# Changing an antibody Fv against an ArsC family protein

A helical glutamate stood out in the binding site on this ArsC family protein from Bacteriovoracales, with loops from both chains of the starting antibody Fv gathered around it. Every structure and every effect on binding described here was computed, not measured.

Target sequence: MYTMYGIKNCDTVKKAMKELESKNIAFDFFDFKKEVPSKEKILEWKKAMGEWPVNTKGRTYKIIKDDFEAATDAGKITLITENLSAVKRPILEKKGKVVCFGFDKTVYGEL

Starting Fv: VH: EVQLVESGGGLVQPGGSLRLSCAASGFTLSNTTMSWVRQAPGKGLEWVSVINQDLLAYYADSVKGRFTISRHNSKNTLYLQMNSLRAEDTAVYYCARLRFKKDVWGQGTTVTVSS VL: DIVMTQSPSFLSASVGDRVTITCRASQGDFFYDVAWYQQKPGKAPKLLIYANKKRKSGVPSRFSGSGSGTEFTLTISSLQPEDFATYYCQQYYFFSNWTFGQGTKLEIK

Predicted structure:
């Protein structure tokens, strides 16, 4: 069972969804426009990625960078939930375990 | 210079409505989370509502269903629509960017709900 | 819901005194990011301390924050005439769970 996290209108997320659909892979979509991921989920992503699950080259992260660097871990979680467009997306999970951060043609092609 | 300026407060009867406005300058409202915080006379600070960068909004239980937070990006203005007002809603209402080192508050606008 | 409880609610002190205000969270299994605010009558609150212990730029060094777990402390090392105000803690834990303490009024003896 796959779950994709992201924002449906994002071009990268749309590409990822189309790739899964073309392979007839069923998935649930967690829409950041409708729900905020739990603290526990954000920490799981951090562990899997080895760093906070943010796109440090993105416009949203650059806006919040000074606050993010100054915050405690709790504050970083709050900043992420306030600024979900900074999350490196989509995030694809299989049975609750991260498969891929972002759209990687090699990873998605081998599913 | 970063500023928040609230307006739209006043005297209103119970059951009435008001819309508060908060004009922001020196930063872009759509790039950050914005809050309304209120303070009843002689009382402490009470968080009222928050809206994030993606327009997801949350409300204190005391105002849920009656108040709506929103913003207009091109006007760089935050709003609080207050319906079905009650005497306990009497307070100074602050517009705030509750950010760590970038925290900023307006000077407040007074809402008085009285017959 | 998380409740932040400050003590004392009222404190009378003299210029030059060291004062300590405590803020305690009602639940122990969470990480907290605590801020401290100063509010003078008729004015909006002013941020003093964020991220539990970091002083905002322009805040005098006599203000310090400390704490972890469920207990957080604001300390003023040598009280000045301009420090007489009401002080609030605020926690930032999760998007929909932002709360202020009830306040501590600090008055001149």
């Amino acid at each position: 069972m796959y779950t994709m996290y992201g924002i449906k209108n994002c071009d990268t997320v749309k590409k990822a969804m189309k790739e899964l659909e073309s392979k007839n892979i069923a998935f649930d979509f967690f829409d950041f426009k409708k729900e905020v991921p739990s603290k526990e989920k954000i920490l799981e992503w951090k562990k899997a990625m080895g760093e906070w699950p943010v796109n440090t080259k993105g416009r949203t992260y650059k806006i919040i960078k000074d606050d993010f660097e100054a915050a405690t871990d709790a504050g970083k979680i709050t900043l992420i939930t306030e600024n979900l467009s900074a999350v490196k997306r989509p995030i694809l999970e299989k049975k609750g375990k991260v498969v891929c951060f972002g759209f990687d043609k090699t990873v998605y092609g081998e599913l | 210079e970063v500023q928040l300026v609230e307006s739209g407060g006043g005297l209103v009867q119970p059951g009435g409505s008001l819309r508060l406005s908060c004009a922001a300058s020196g930063f872009t409202l759509s790039n950050t989370t914005m809050s309304w915080v209120r303070q009843a006379p002689g009382k402490g600070l009470e968080w009222v509502s928050v809206i994030n960068q993606d327009l997801l909004a949350y409300y204190a239980d005391s105002v849920k269903g009656r108040f709506t937070i929103s913003r207009h990006n091109s006007k760089n203005t935050l709003y609080l629509q207050m319906n079905s007002l009650r005497a306990e809603d009497t307070a100074v209402y602050y517009c705030a960017r509750l950010r760590f080192k970038k925290d900023v508050w307006g000077q407040g606008t007074t809402v008085t709900v009285s017959s | 819901d998380i409740v932040m409880t400050q003590s004392p609610s009222f404190l009378s002190a003299s210029v030059g005194d060291r004062v300590t205000i405590t803020c305690r969270a009602s639940q122990g299994d969470f990480f907290y990011d605590v801020a401290w605010y100063q509010q003078k009558p008729g004015k909006a609150p002013k941020l003093l301390i964020y991220a539990n212990k970091k002083r905002k730029s322009g805040v005098p060094s006599r203000f310090s924050g400390s704490g972890s777990g469920t207990e957080f402390t604001l300390t003023i090392s040598s009280l000045q005439p301009e420090d007489f105000a009401t002080y609030y803690c605020q926690q930032y834990y999760f998007f929909s769970n932002w709360t202020f303490g009830q306040g501590t009024k600090l008055e001149i003896k």

Binder residues carry the prefix H: (heavy chain) or L: (light chain), and target residues have no prefix. Numbering is sequential along each chain.

At the start, that glutamate, Glu82, formed a salt bridge with H:Arg99 and lay against H:Thr33, H:Asn52 and L:Phe95. The starting Fv served as the first lead.

## Design 1: H:Leu56 to Pro and L:Asp33 to Asn

H:Leu56 in CDR-H2 grazed the target loop from Lys33 to Val36, while L:Asp33 in CDR-L1 hydrogen-bonded to Thr72 and touched Gly75. Against the target, the variant was predicted to perform far worse than the current lead.

No reliable pose emerged. Proline may have distorted CDR-H2, or the aspartate's charge may have mattered, but the changes could not be separated.

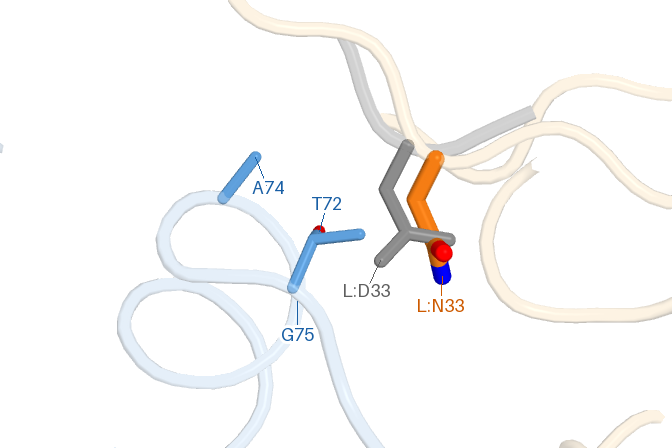
L:Asp33 to Asn, with the old side chain in gray, the new one in orange, and target residues Thr72, Ala74 and Gly75 in blue. Throughout, dashed lines are the polar contacts of just the one model drawn; the description keeps to bonds found in a majority of the models.

## Design 2: H:Lys101 to Leu

H:Lys101 in CDR-H3 only brushed Asp66. Set against the current lead, the leucine variant showed inferior predicted binding.

Leucine rested on Asp66 and its backbone bonded to Asp67, while L:Tyr50 reached Ala70 and L:Tyr93 lost Lys39. Removing a positive charge beside the target's aspartates probably cost more than the packing returned.

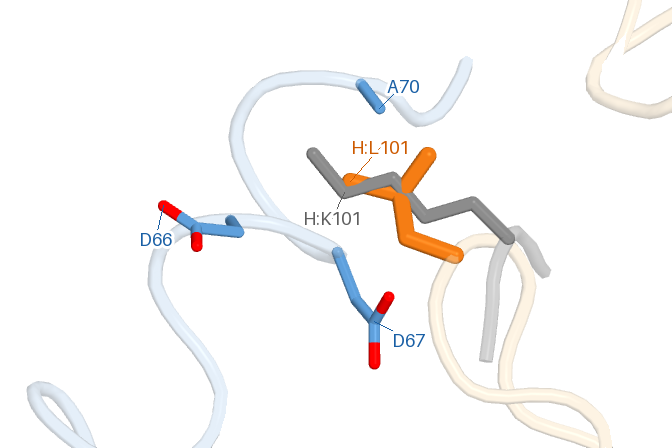
H:Lys101 to Leu, with target residues Asp66, Asp67 and Ala70.

## Design 3: H:Thr33 to Ser

H:Thr33 in CDR-H1 lay against Glu82. The takeaway for serine was that predicted binding held steady, so threonine stayed.

Serine kept the contact and added a hydrogen bond to Glu82. CDR-H2 gained bonds to the target backbone, but L:Tyr93 lost its bond to Lys39, perhaps offsetting them.

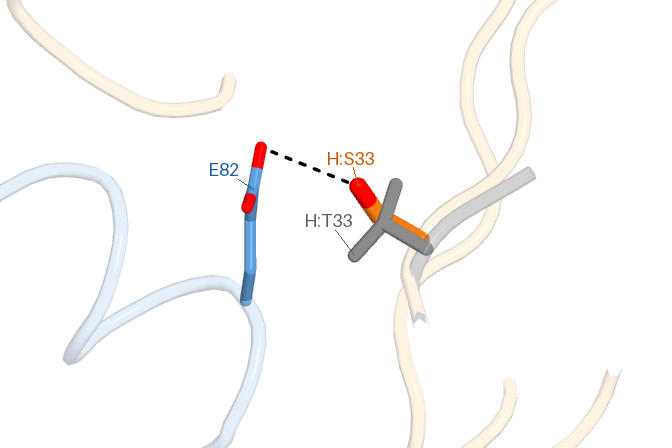
H:Thr33 to Ser, with target residue Glu82.

## Design 4: L:Phe94 to Tyr

The binder gained a hydroxyl on L:Phe94, a CDR-L3 ring that touched Val36, Ser38 and Thr81. Its modelled grip remained about as it was, and the change was not kept.

Tyrosine also reached Lys39 and Ile77 and bonded to the Pro37 backbone. A hydroxyl gives up water to make such a bond, which may explain the lack of gain.

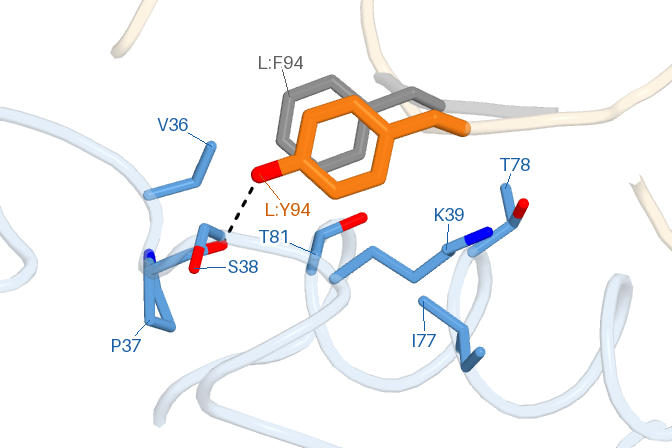
L:Phe94 to Tyr, with target residues Val36 to Lys39, Ile77 and Thr81.

## Design 5: H:Asn31 to Asp and H:Leu56 to Ile

H:Asn31 in CDR-H1 rested on Ile63, and H:Leu56 skimmed Lys33 to Val36. When both changes entered the current lead, predicted binding was essentially unchanged, and the pair was set aside.

Aspartate traded Ile63 for a salt bridge with Arg59, and isoleucine settled more closely on the loop. Both changes may have been neutral, or their effects may have cancelled.

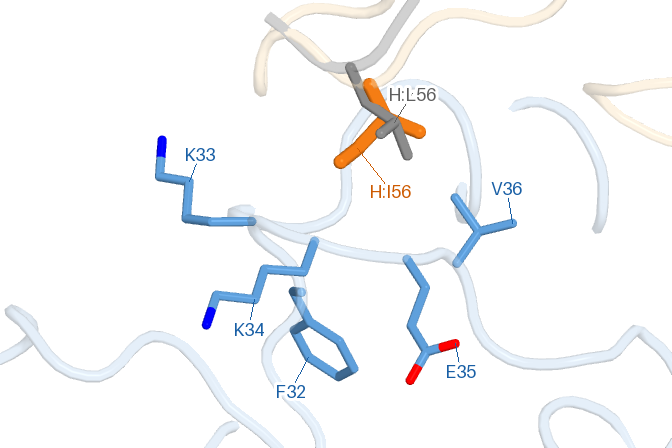
H:Leu56 to Ile, with target residues Phe32 to Val36.

## Design 6: L:Tyr92 to Asp

L:Tyr92 in CDR-L3 made only glancing contact with Thr78. The aspartate variant performed worse than the current lead in the prediction.

The complex could not be placed with confidence. Added negative charge may have been unwelcome in a site that already held Asp67, Asp73 and Glu82.

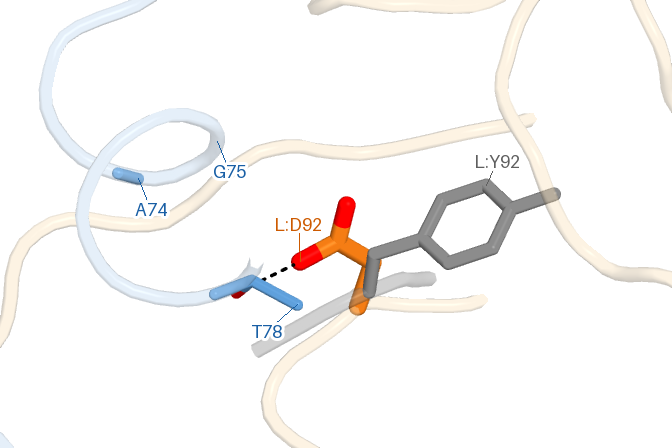
L:Tyr92 to Asp, with target residues Ala74, Gly75 and Thr78.

## Design 7: H:Thr33 to Val and L:Asp33 to His

H:Thr33 touched Glu82, and L:Asp33 bonded to Thr72 and lay against Gly75. Compared with the current lead, the variant's computed binding was far inferior.

Its pose was too uncertain to interpret. Valine removed a hydroxyl that both threonine and serine could offer Glu82, and histidine put a larger ring near the target helix. Either could have been responsible.

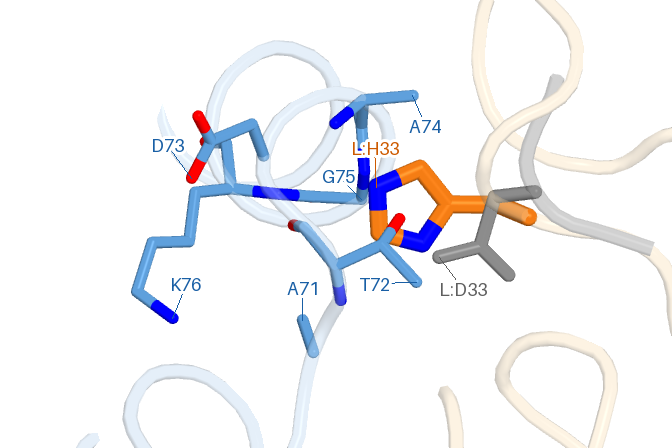
L:Asp33 to His, overlaid on the earlier design's pose, with target residues Ala71 to Lys76.

## Design 8: H:Gln53 to Tyr and L:Trp98 to Arg

H:Gln53 in CDR-H2 lightly touched Thr60, Glu82 and Asn83, and L:Trp98 in CDR-L3 grazed Thr78 and Glu82. The takeaway for this pair was that predicted binding deteriorated.

Tyrosine lay against Ile63, and arginine formed a salt bridge with Glu82. These contacts did not explain the loss, though another cation may have been poorly tolerated where H:Arg99 already paired with the glutamate.

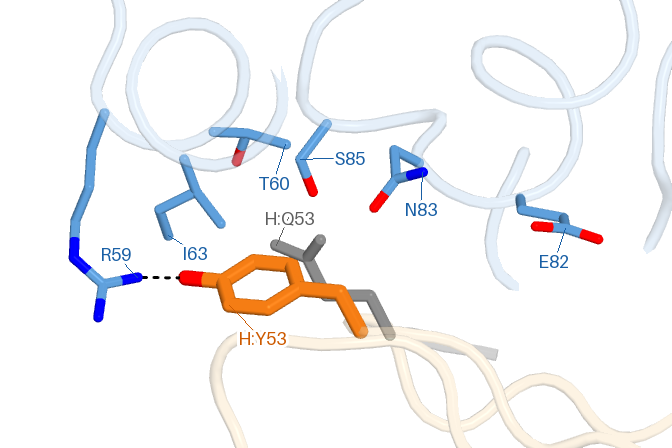
H:Gln53 to Tyr, with target residues including Thr60, Ile63, Glu82 and Asn83.

## Design 9: H:Leu56 to Phe

The binder received an aromatic ring in place of H:Leu56, which had skimmed Lys33 to Val36. Its predicted grip loosened greatly.

No dependable pose was found. Since this change was made alone, the loss belonged to phenylalanine, whose ring was probably too bulky for the space beside the loop.

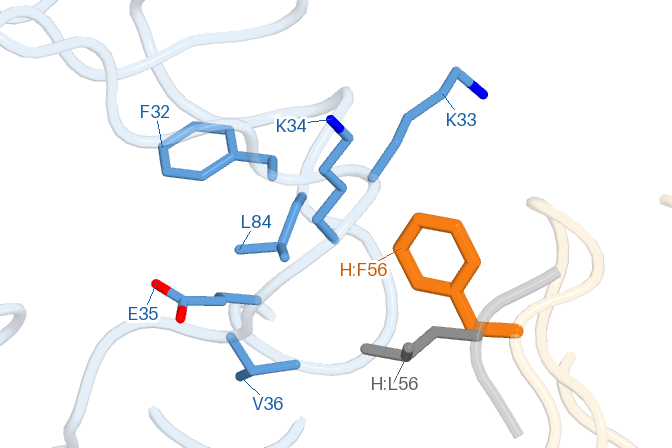
H:Leu56 to Phe, with target residues Phe32 to Val36 and Leu84.

## Design 10: H:Thr32 to Tyr and H:Gln53 to Thr

H:Thr32 in CDR-H1 had no consistent target contact, and H:Gln53 brushed Thr60, Glu82 and Asn83. When both changes were introduced, predicted binding improved greatly, and this design became the current lead.

H:Thr53 hydrogen-bonded to Asn83 and to the Glu82 backbone, partly through its own backbone. Its neighbours H:Asn52 and H:Asp54 gained bonds to the backbones of Thr81 and Leu84, respectively. The shorter side chain plausibly let CDR-H2 lie closer to the end of the helix. H:Tyr32 still had no lasting contact, but it may have helped indirectly, so the credit stayed with the pair.

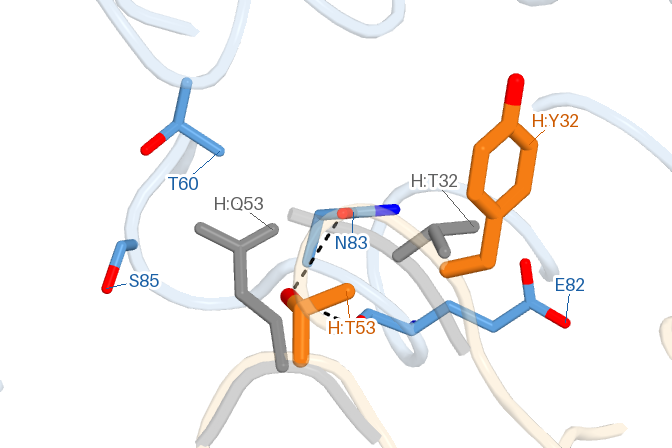
H:Gln53 to Thr and H:Thr32 to Tyr, with target residues Thr60, Glu82, Asn83 and Ser85.

## Design 11: H:Asp54 to Asn and L:Asp29 to Glu

H:Asp54 in CDR-H2 formed a salt bridge with Lys33 and bonded to Leu84 and Ser85, while L:Asp29 in CDR-L1 just reached Lys39. The variant was predicted to perform worse than the current lead.

Asparagine retained Leu84 and a bond to Ser85 but lost the salt bridge and the bond to the Ser85 backbone. L:Glu29 remained peripheral, which made the heavy-chain change the likelier cause.

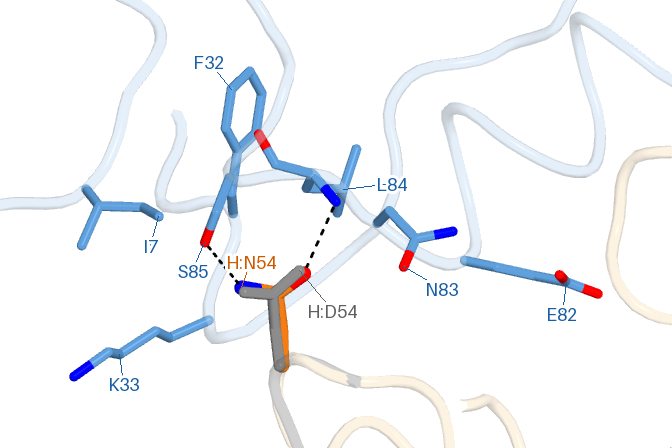
H:Asp54 to Asn, with target residues including Lys33, Leu84 and Ser85.

## Design 12: L:Tyr92 to Arg

In the current lead, L:Tyr92 bonded to Thr78 through its own backbone. Set against that lead, the arginine variant showed superior predicted binding and replaced it.

Arginine itself scarcely met Thr78. Elsewhere, H:Thr33 bonded to Glu82 and H:Phe100 settled on Asp67 and Ala71, while L:Asp33 lost its hold on Thr72, Ala74 and Gly75. No direct contact explained the gain, but longer-range attraction to the target's acidic residues would fit both this result and the loss with aspartate.

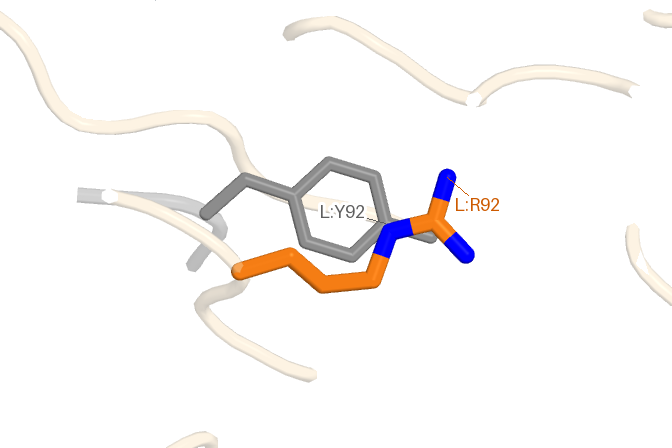
L:Tyr92 to Arg, with no target residue near enough to be drawn.

## Design 13: H:Asp54 to Glu and L:Trp98 to Tyr

In this lead's model, H:Asp54 bonded to Ser85 and the Leu84 backbone, and L:Trp98 lay against Glu82. The takeaway here was that computed binding deteriorated.

Glutamate formed a salt bridge with Lys33 and tyrosine bonded to Glu82. However, H:Thr33 lost its bond to Glu82, H:Thr53 lost its bond to Asn83, and H:Phe100 left Ala71. The longer acid or the new hydroxyl may have disturbed the existing network.

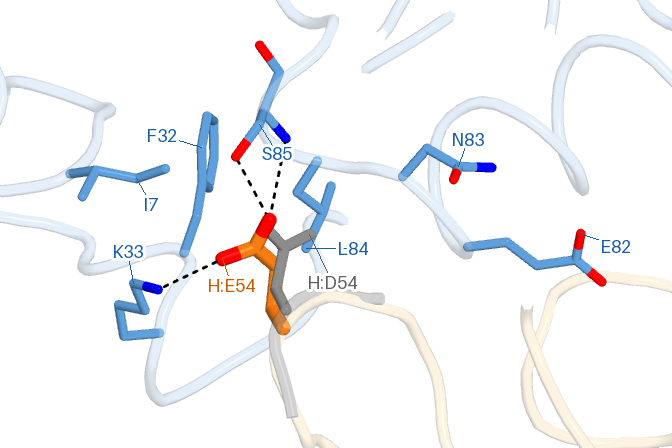
H:Asp54 to Glu, with target residues including Lys33, Asn83, Leu84 and Ser85.

## Design 14: H:Leu56 to Ile and H:Tyr58 to Leu

The binder was altered in CDR-H2, where H:Leu56 now rested on Lys34, Glu35 and Val36, and H:Tyr58 grazed Val36. Its predicted grip tightened, and the design became the current lead.

Isoleucine extended the packing to Lys33, and H:Asp54 regained its salt bridge there. H:Leu58 made no consistent contact, and L:Phe95 left Glu82. Isoleucine's branching may have suited the loop, but design 5 had included it without a gain, so H:Leu58 or the intervening changes may also have mattered.

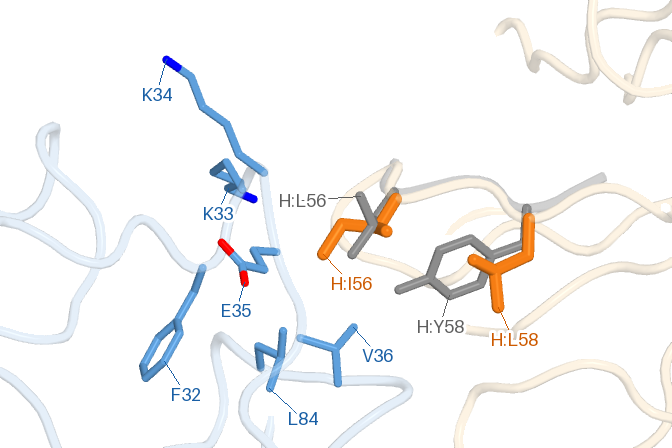
H:Leu56 to Ile and H:Tyr58 to Leu, with target residues Phe32 to Val36 and Leu84.

## Design 15: L:Phe94 to Tyr

L:Phe94 now touched Val36, Ser38, Lys39, Ile77 and Thr81, and its backbone bonded to Thr78. When tyrosine was introduced into this lead, predicted binding was left essentially unchanged, and phenylalanine stayed.

Tyrosine again bonded to the Pro37 backbone, this time giving up Ile77. The hydroxyl appeared to be tolerated but dispensable.

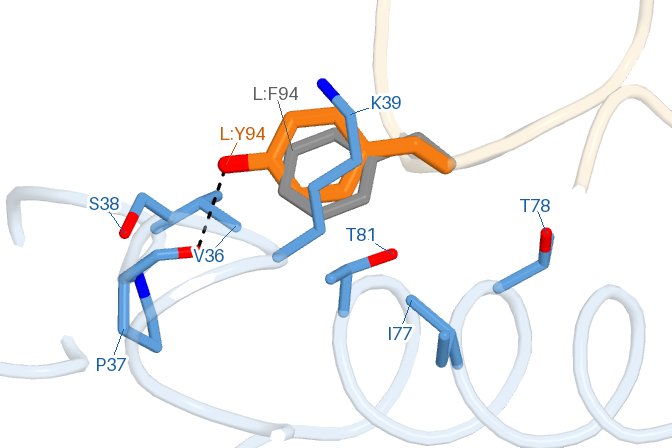
L:Phe94 to Tyr, with target residues Val36 to Lys39, Ile77, Thr78 and Thr81.

## Design 16: L:Phe94 to Leu

Leucine replaced the same ring, which spanned the target from Val36 and Lys39 across to Ile77 and Thr81. The variant was predicted to perform on par with the current lead and was not adopted.

Leucine kept Lys39, Ile77 and the backbone bond to Thr78. It lost Val36, Ser38 and Thr81, and L:Phe31 left Asp73 and Ile77. A hydrophobic side chain and the backbone bond seemed sufficient here.

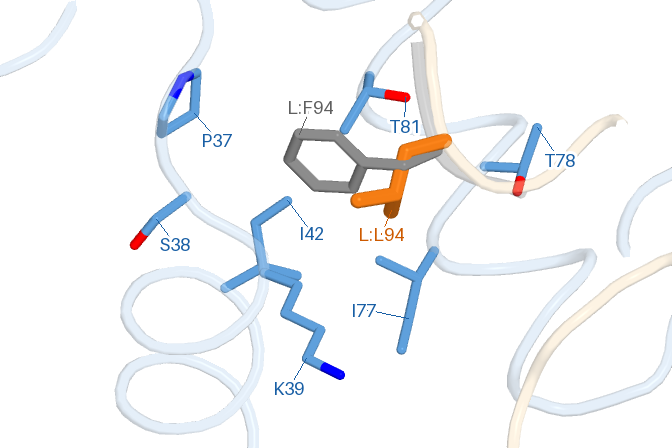
L:Phe94 to Leu, with target residues including Lys39, Ile77 and Thr78.

## The final design

Design 14 was the best overall, with predicted binding far better than the start and a confidently modelled interface. It carried H:Thr32 to Tyr, H:Gln53 to Thr, H:Leu56 to Ile, H:Tyr58 to Leu and L:Tyr92 to Arg.

Final Fv: VH: EVQLVESGGGLVQPGGSLRLSCAASGFTLSNYTMSWVRQAPGKGLEWVSVINTDLIALYADSVKGRFTISRHNSKNTLYLQMNSLRAEDTAVYYCARLRFKKDVWGQGTTVTVSS VL: DIVMTQSPSFLSASVGDRVTITCRASQGDFFYDVAWYQQKPGKAPKLLIYANKKRKSGVPSRFSGSGSGTEFTLTISSLQPEDFATYYCQQRYFFSNWTFGQGTKLEIK

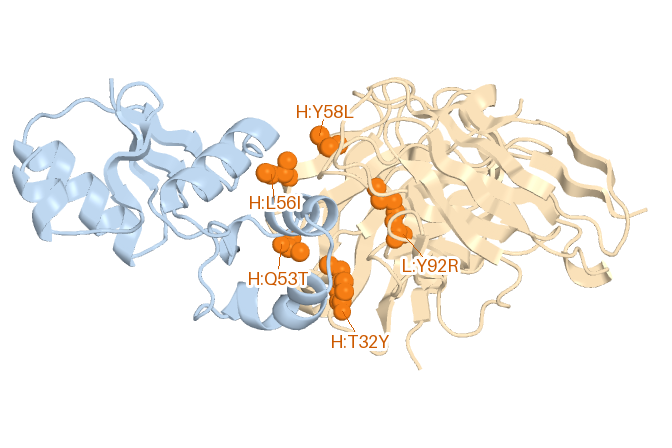
The whole final complex, with the target in pale blue, the binder in pale orange, and side chains that differ from the start as orange spheres.

## What the predictions favored

The predictions favored a binder built around Glu82, with H:Arg99 supplying the opposite charge, L:Trp98 packing alongside, and a small hydroxyl-bearing residue at H:33. Short polar residues at H:52, H:53 and H:54 hydrogen-bonded along Thr81 to Ser85, with the aspartate at H:54 also pairing with Lys33. A branched aliphatic side chain at H:56 covered Lys33 to Val36.

Around that core, H:Arg99 and H:Lys102 paired with Asp67, and L:Asp29 with Lys39. H:Phe100, L:Phe31, L:Tyr93 and L:Phe94 covered the helical surface, with L:94 accepting Phe, Tyr or Leu about equally. Positive residues were preferred at H:101 and L:92 despite little direct contact.

The predictions disfavored phenylalanine at H:56, aspartate at L:92 and leucine at H:101. Replacing H:Asp54, L:Asp33 or L:Trp98 also went with weaker predicted binding, although only in paired changes. New contacts alone were a poor guide, since several designs added a hydrogen bond or salt bridge with no predicted benefit.